Side-chain preferences of a nanobody against a Bacteroidales PIN domain

A tyrosine on one helix of the target, a PIN domain-containing protein from Bacteroidales, was the landmark of the binding site, with a leucine, an isoleucine and a tryptophan from the nanobody gathered against it. Elsewhere the site mixed nonpolar side chains with many acidic ones. All structures and effects on binding described here were computed, not measured, and may be mistaken.

Target sequence: MKHYFVDTNVVIDMLADREGYADAACELFDAAGRGEVHLSICALSYSTIYYILRKYAGKENAISSLRDLTDYVSILPVDAEVIRKALYSEFSDYEDAIQHYAALQDASVEGIITRNIKDYEAVI

Starting nanobody sequence: QVQLQESGGGLVQPGGSLRLSCAASGFTFSFRYFYWVRQAPEKGLEWVSTIHYSGSSTYYKDSVKGRFTVSRDNAKNTLYLQMNSLKPEDAAQYYCARLNIYSDDGWYRGQGTQVTVSS

The two are predicted to dock like this:
């Protein structure tokens, strides 16, 4: 079974309906629910998703949505080593750097799913 | 393009019940989370309920838990809100909605349906 790390934006596309992206995001999570793919997410992504969902639909919806998400993904930690690696990296986006080094903690991760305009693709 | 049309509102006494419906068109209904939000006069939009795109999970604002039930029929592209034990504080314009974090108020919604609770 393939194991992919999922960028925070892919989860947001499913939960918060970015037109043009929501269909593909939902299909990916359906595949995970069927056991056809294993998905992992950065622990820090939970904080980001909470902040976004709380802004529009409040704390109760945000927490419930994140509890449900935990049935579809494994959570990879963000510790001091991940933080330090990200801070001293050449990544232009610090959050992308954190996700990258969080994904590298699990050698079974075969790629990082990020979005483009029409399709998601795995990038390492 | 995307259209959401709410119906089923009306006047009810405290403790009464109403069932709201929302007909949806112009998109893939079965791949979308749906929300019920409401707005009382001179107040902002308030989240009421969420339903997972498959219907597998439902979430509610604490003040409506046990009284309101959201459901969906993906074959009919229709969303429902069953409202029981209605209270005066539930009186509002009710909207079915999709979350759109790129819009100013965060919602894509229909015109709404009015719920009035009075003795």
């Amino acid at each position: 079974m393939k194991h992919y790390f999922v960028d925070t934006n892919v989860v947001i596309d499913m939960l918060a309906d970015r037109e043009g992206y929501a269909d593909a995001a939902c299909e990916l999570f359906d595949a995970a629910g069927r056991g056809e793919v294993h998905l992992s997410i950065c622990a820090l992504s939970y904080s980001t998703i909470y902040y976004i969902l709380r802004k529009y639909a409040g704390k109760e919806n945000a927490i419930s949505s994140l509890r449900d998400l935990t049935d579809y993904v494994s959570i990879l930690p963000v510790d001091a080593e991940v933080i330090r690696k990200a801070l001293y990296s050449e990544f232009s986006d610090y959050e992308d750097a954190i996700q990258h080094y969080a994904a590298l903690q699990d050698a079974s991760v075969e790629g990082i799913i990020t979005r483009n305009i029409k399709d998601y693709e795995a990038v390492i | 393009q995307v259209q959401l049309q709410e119906s089923g509102g009306g006047l009810v006494q405290p403790g009464g019940s109403l069932r709201l419906s929302c007909a949806a068109s112009g998109f893939t209904f079965s791949f979308r989370y749906f929300y019920w939000v409401r707005q009382a006069p001179e107040k902002g939009l308030e989240w009421v309920s969420t339903i997972h795109y498959s219907g597998s999970s439902t979430y509610y604002k604490d003040s409506v838990k046990g009284r309101f039930t959201v459901s969906r029929d993906n074959a009919k592209n229709t969303l429902y809100l069953q409202m029981n034990s209605l209270k005066p504080e539930d009186a509002a314009q009710y909207y079915c909605a999709r979350l759109n974090i790129y819009s100013d108020d965060g919602w894509y919604r229909g015109q709404g349906t009015q719920v009035t609770v009075s003795s």

Numbering runs sequentially along each chain and follows no antibody scheme. In the starting model, the binder's CDR3 loop placed L99, I101 and W107 against that tyrosine, target Y56. CDR1 covered target M14 and L15 and reached D23, C26 and E27, while CDR2 met target D30 and the helical stretch from N61 to D68. Binder R32 and R98 both formed salt bridges with target D17. Each candidate was a single substitution in the best design so far and was compared with that design.

Candidate 1, T50L in CDR2, greatly underperformed the starting design in silico. Binder T50 had made a hydrogen bond to target N61, and with leucine there the complex could not be modelled with confidence. Leucine has no hydroxyl and takes more room, so either the missing bond or crowding may have been responsible.

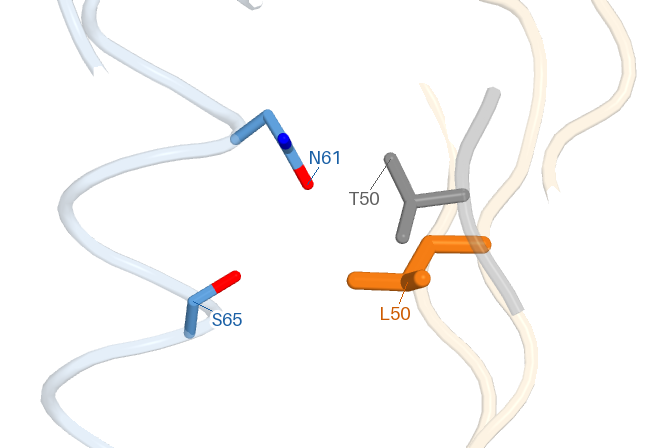
Binder T50L beside target N61 and S65, with the old side chain in gray, the new one in orange and the target's residues in blue. Here and below, any dashes link polar atoms that lie close in one sampled model; a bond that most other predictions lack is treated as absent in the text.

Candidate 2 carried Y35H in CDR1, and the modelled interaction became far weaker. The tyrosine had formed a hydrogen bond with the backbone of target L15, whereas the variant had no reliable placement. Histidine can also form hydrogen bonds, but it is shorter and probably could not span the same distance.

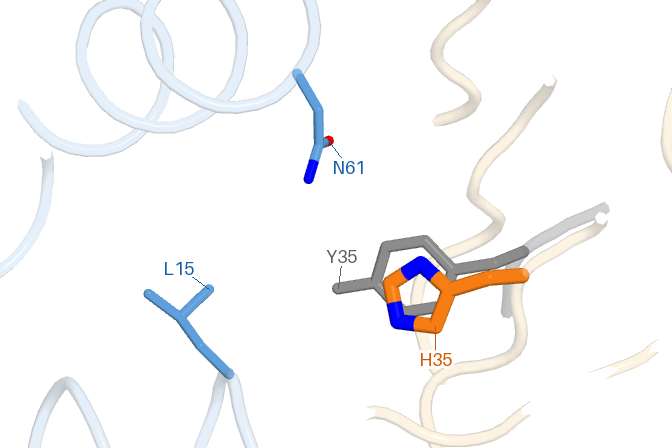
Binder Y35H with target L15 and N61.

With Y33H, also in CDR1, candidate 3 was predicted to destabilize the complex severely. Binder Y33 had rested against target M14 and L15, and no dependable arrangement emerged for histidine. A smaller, more polar ring is plausibly a poor cover for those nonpolar side chains.

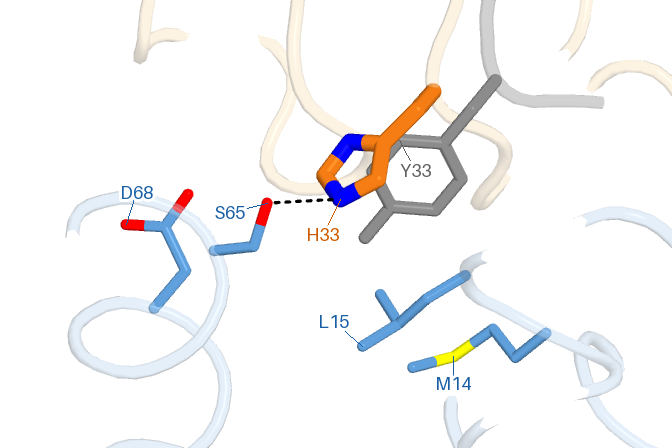
Binder Y33H among target M14, L15, S65 and D68.

Candidate 4 introduced G106Y in CDR3 and left the modelled interaction essentially unchanged. Glycine had only grazed target Y56, while the new ring lay against it. However, binder W47 lost its packing against target A57, and binder L99 its packing against target A16. The gain and the losses may have cancelled, so a new contact is best judged alongside the rest of the interface. Glycine was retained.

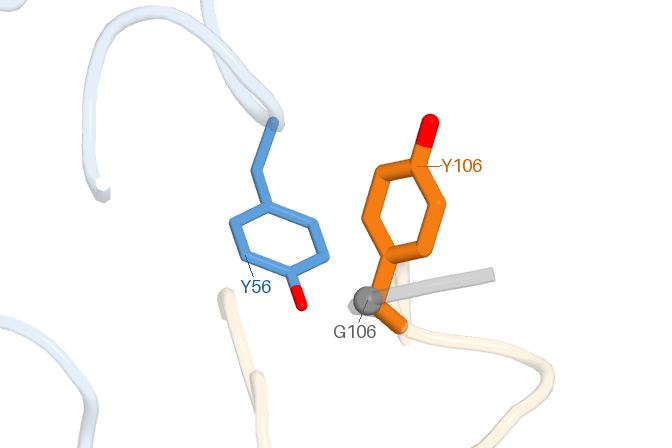
Binder G106Y next to target Y56.

Candidate 5, S57Y in CDR2, underperformed in silico. The serine had made a hydrogen bond to target D68, and the tyrosine variant could not be placed reliably. Both residues carry a hydroxyl, but tyrosine holds it much farther out on a bulky ring, which may not have suited a partner within serine's reach.

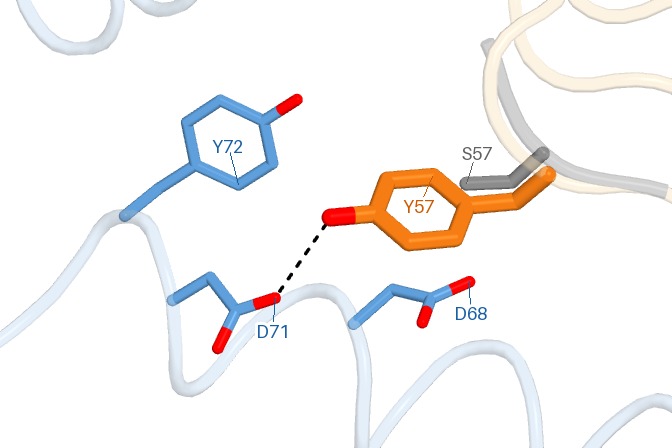
Binder S57Y near target D68, D71 and Y72.

In candidate 6, the CDR3 substitution L99F made the modelled interaction much weaker. Leucine had nestled against target A16 and Y56, and phenylalanine gave no trustworthy structure of the complex. Since both are hydrophobic, the likely difficulty was fitting a larger, flat ring where a branched chain had been.

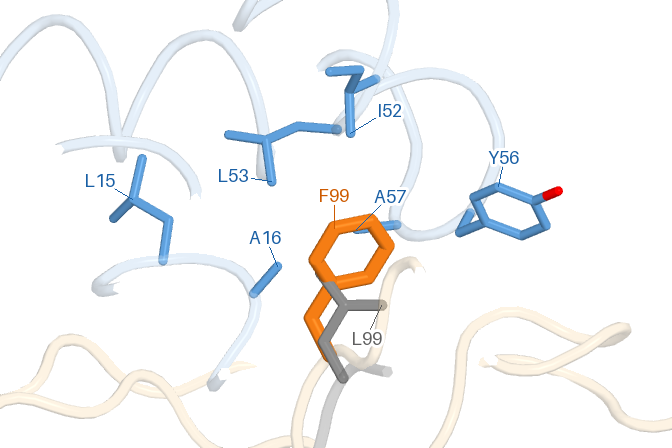
Binder L99F with target L15, A16, I52, L53, Y56 and A57.

Candidate 7 brought Y59K into CDR2 and was predicted to destabilize the complex. The tyrosine had lain along target S64, S65 and D68, with a hydrogen bond to D68. Lysine might seem a natural partner for that aspartate, but the resulting model was too uncertain to show any pairing. A flexible charged chain perhaps could not replace the broad face of a ring.

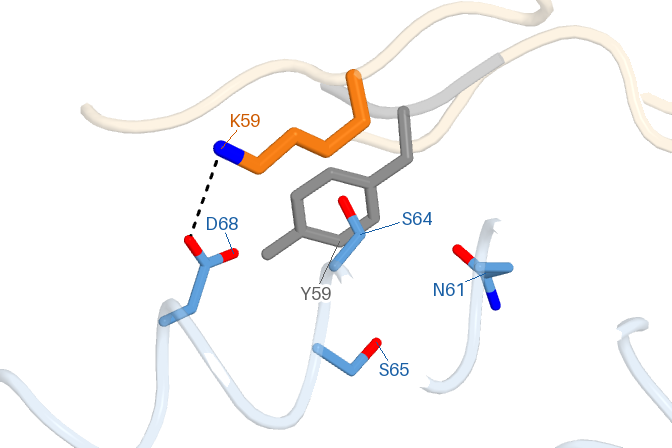
Binder Y59K alongside target N61, S64, S65 and D68.

Candidate 8, G106W in CDR3, underperformed by a wide margin in silico. Glycine's faint contact with target Y56 gave way to a complex with no well-defined arrangement. Because tyrosine had been tolerated here, the position did not strictly require glycine, and the wider double ring of tryptophan probably exceeded the available space.

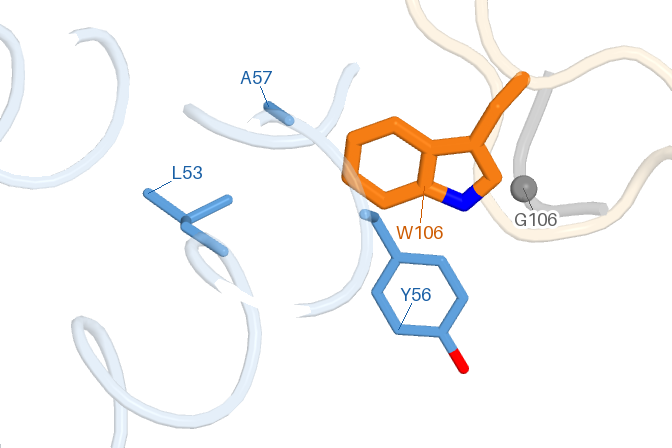
Binder G106W near target L53, Y56 and A57.

Candidate 9 placed F31Y in CDR1, and the modelled interaction became stronger. Tyrosine lay against target D23, C26 and E27 just as phenylalanine had, so the contacts did not explain the gain. An added hydroxyl may simply suit such acidic surroundings while preserving the ring's packing. This candidate replaced the start as the best design so far.

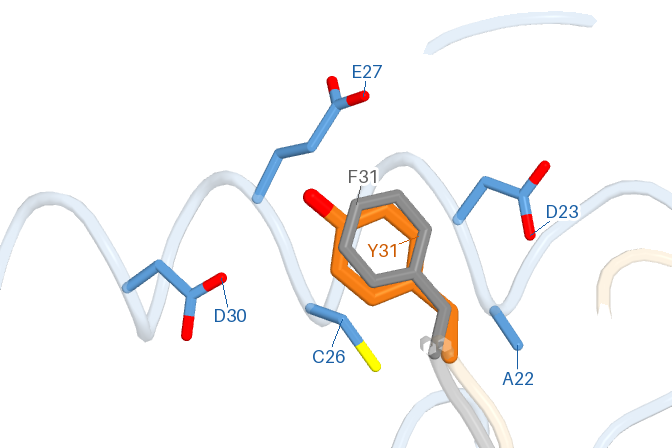
Binder F31Y with target A22, D23, C26, E27 and D30.

Built on that design, candidate 10 added Y33V in CDR1 and was predicted to destabilize the complex greatly. The ring had covered target M14 and L15, and with valine the binder could not be positioned confidently. Together with the histidine result, this suggested that neither a ring nor hydrophobicity alone was enough, and that tyrosine's size mattered.

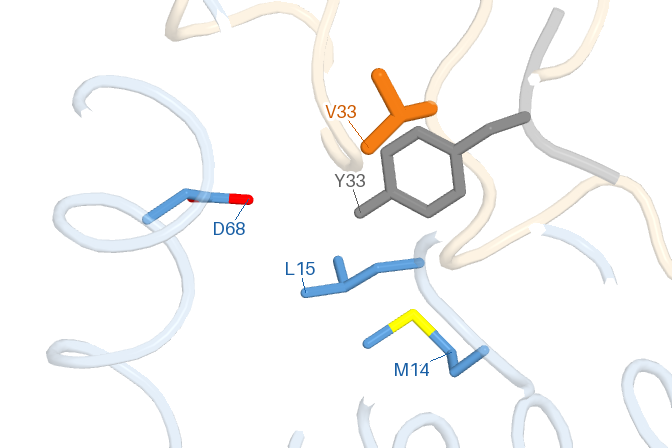
Binder Y33V beside target M14, L15 and D68.

Candidate 11, Y35F in CDR1, heavily underperformed in silico. In the best design so far, binder Y35 only brushed target L15 and N61, yet removing its hydroxyl left no credible model of the complex. Such light contacts did not account for so large an effect, although the hydrogen bond to the target L15 backbone in the starting model hinted at a role for the hydroxyl.

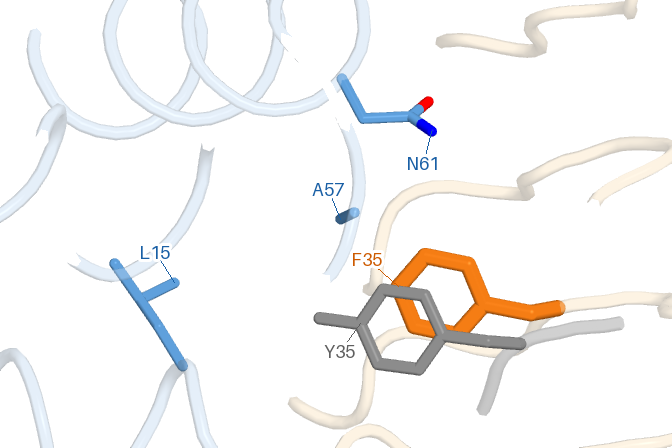
Binder Y35F with target L15, A57 and N61.

For candidate 12, the CDR2 substitution Y59F was predicted to stabilize the complex. By this stage binder Y59 lay against target S64 and S65 without its earlier hydrogen bond to D68. Phenylalanine packed against all three, and binder R98 gained packing against target D17. The ring seemed to be the useful part of this residue, and it may have settled better without the hydroxyl. Y59F was carried forward with F31Y.

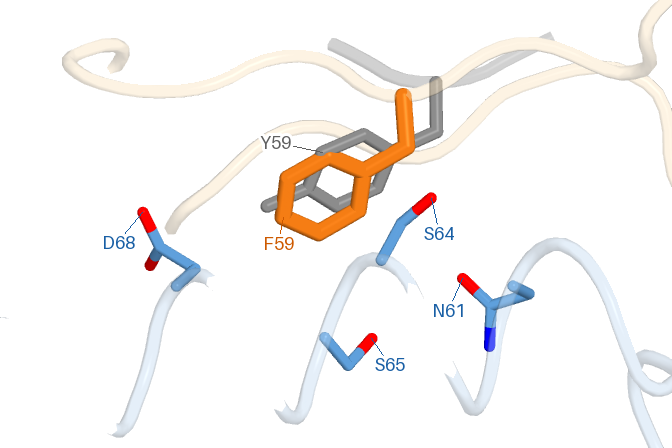
Binder Y59F alongside target N61, S64, S65 and D68.

Candidate 13 had S56M in CDR2, which weakened the modelled interaction. Serine had made glancing contact with target Y72, and methionine found no lasting partner on the target. Methionine often packs well against aromatic rings, but here it may have left a flexible nonpolar chain exposed for no return.

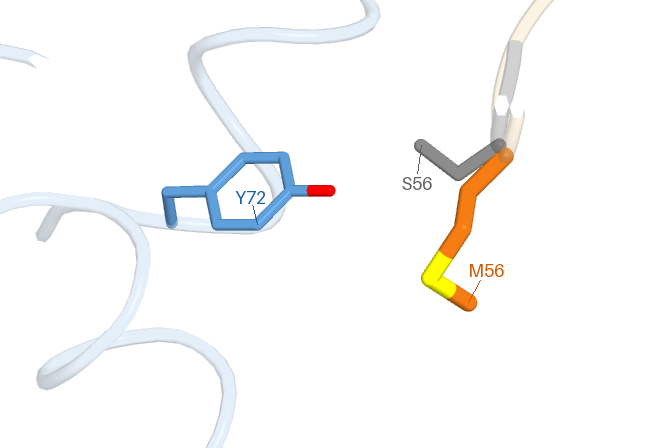
Binder S56M near target Y72.

With Y35L in CDR1, candidate 14 was predicted to be far less stable as a complex. In the best design so far, binder Y35 again formed its hydrogen bond to the backbone of target L15, while the leucine variant could not be placed with any certainty. Histidine, phenylalanine and leucine had all fared badly, suggesting a need for both the length of tyrosine and its polar tip.

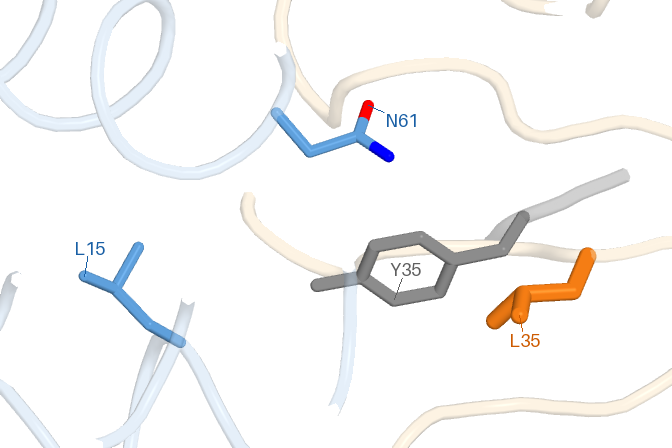
Binder Y35L with target L15 and N61.

Candidate 15, F34M in CDR1, outperformed the best design so far in silico. Neither side chain made persistent contact with the target. Elsewhere, binder T28 gained a hydrogen bond to target D23, and binder R98 lost its packing against target D17. The benefit was presumably indirect, perhaps a change in the nanobody's internal packing that adjusted how CDR1 was presented. F34M was kept along with F31Y and Y59F.

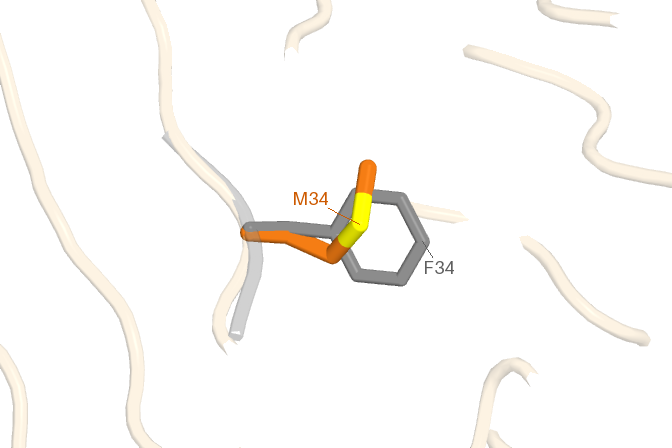
Binder F34M, with no target residue close enough to be drawn.

Candidate 16 carried Y53L in CDR2, and the modelled interaction weakened sharply. The tyrosine had packed against target M14, C26 and D30 while forming hydrogen bonds to D30 and the backbone of C26. No reliable complex was obtained with leucine, which can make neither bond and probably covered less of the surface.

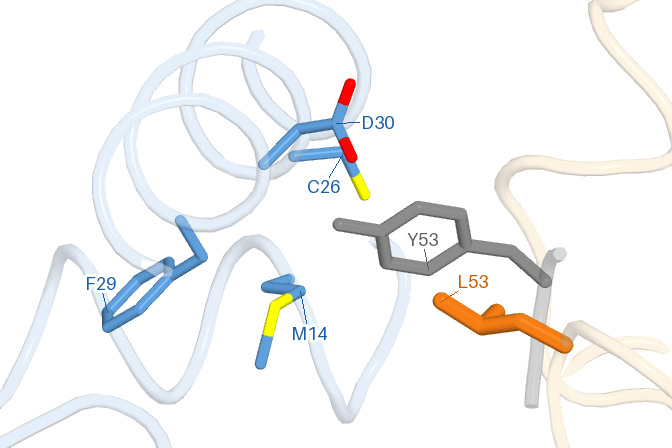
Binder Y53L among target M14, C26, F29 and D30.

Candidate 17, F59Y, returned tyrosine to this CDR2 position and underperformed in silico. It kept the packing against target S64 and S65 but exchanged packing against D68 for a hydrogen bond. This agreed with the earlier comparison in the opposite direction. A hydroxyl and a carboxylate must both shed water to pair, and the bond may not have repaid that cost. Phenylalanine stayed.

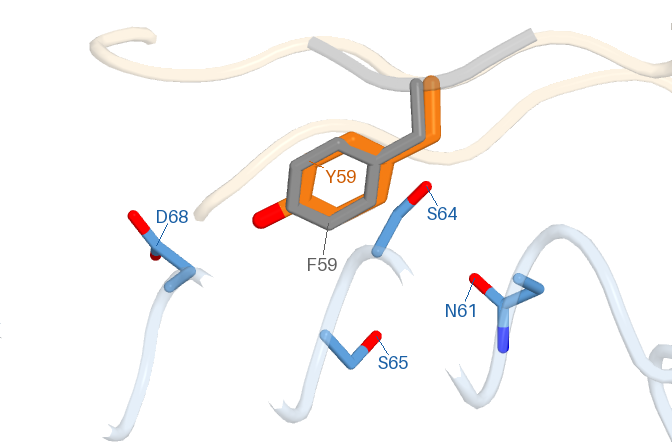
Binder F59Y alongside target N61, S64, S65 and D68.

The best design overall was candidate 15, which combined F31Y, F34M and Y59F. It far outperformed the starting nanobody in silico, and its interface was predicted with confidence.

Final nanobody sequence: QVQLQESGGGLVQPGGSLRLSCAASGFTFSYRYMYWVRQAPEKGLEWVSTIHYSGSSTFYKDSVKGRFTVSRDNAKNTLYLQMNSLKPEDAAQYYCARLNIYSDDGWYRGQGTQVTVSS

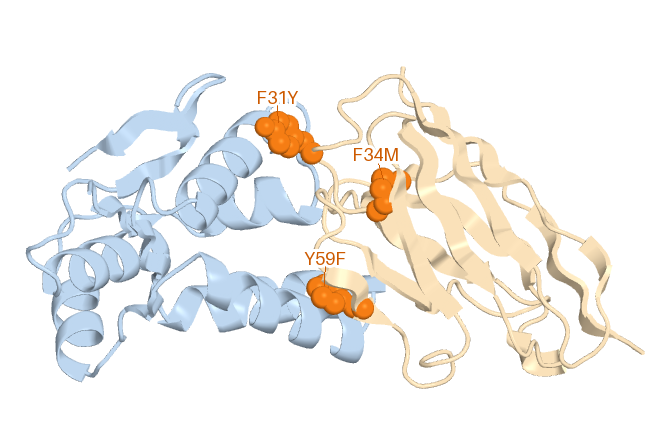
The whole final complex, with the target in pale blue, the binder in pale orange and the side chains changed by F31Y, F34M and Y59F as orange spheres.

Against this target, the predictions favored a binder rich in aromatic residues across CDR1 and CDR2. Tyrosine was preferred at binder position 31 against target D23, C26 and E27, at 33 over target M14 and L15, and at 53, where it joined packing with hydrogen bonds to target C26 and D30. It was also strongly preferred at 35, even though its bond to target L15 came and went and was not among the final contacts. At binder position 59 the favored ring was phenylalanine, and at 34, away from the target, methionine did better than phenylalanine.

Around these rings, the predictions favored small hydroxyl-bearing residues at binder positions 50 and 57, facing target N61 and D68, and leucine at 99 against target A16 and Y56. The final model also had binder I101 and W107 against target Y56, framework W47 against target A57, E60 and N61, and salt bridges from binder R32 to target D17 and D23 and from binder R98 to target D17, though none of these binder positions was varied. The predictions argued against extra bulk at binder positions 50, 56, 57 and 99, tryptophan at 106, lysine at 59, and smaller replacements for the tyrosines at 33, 35 and 53.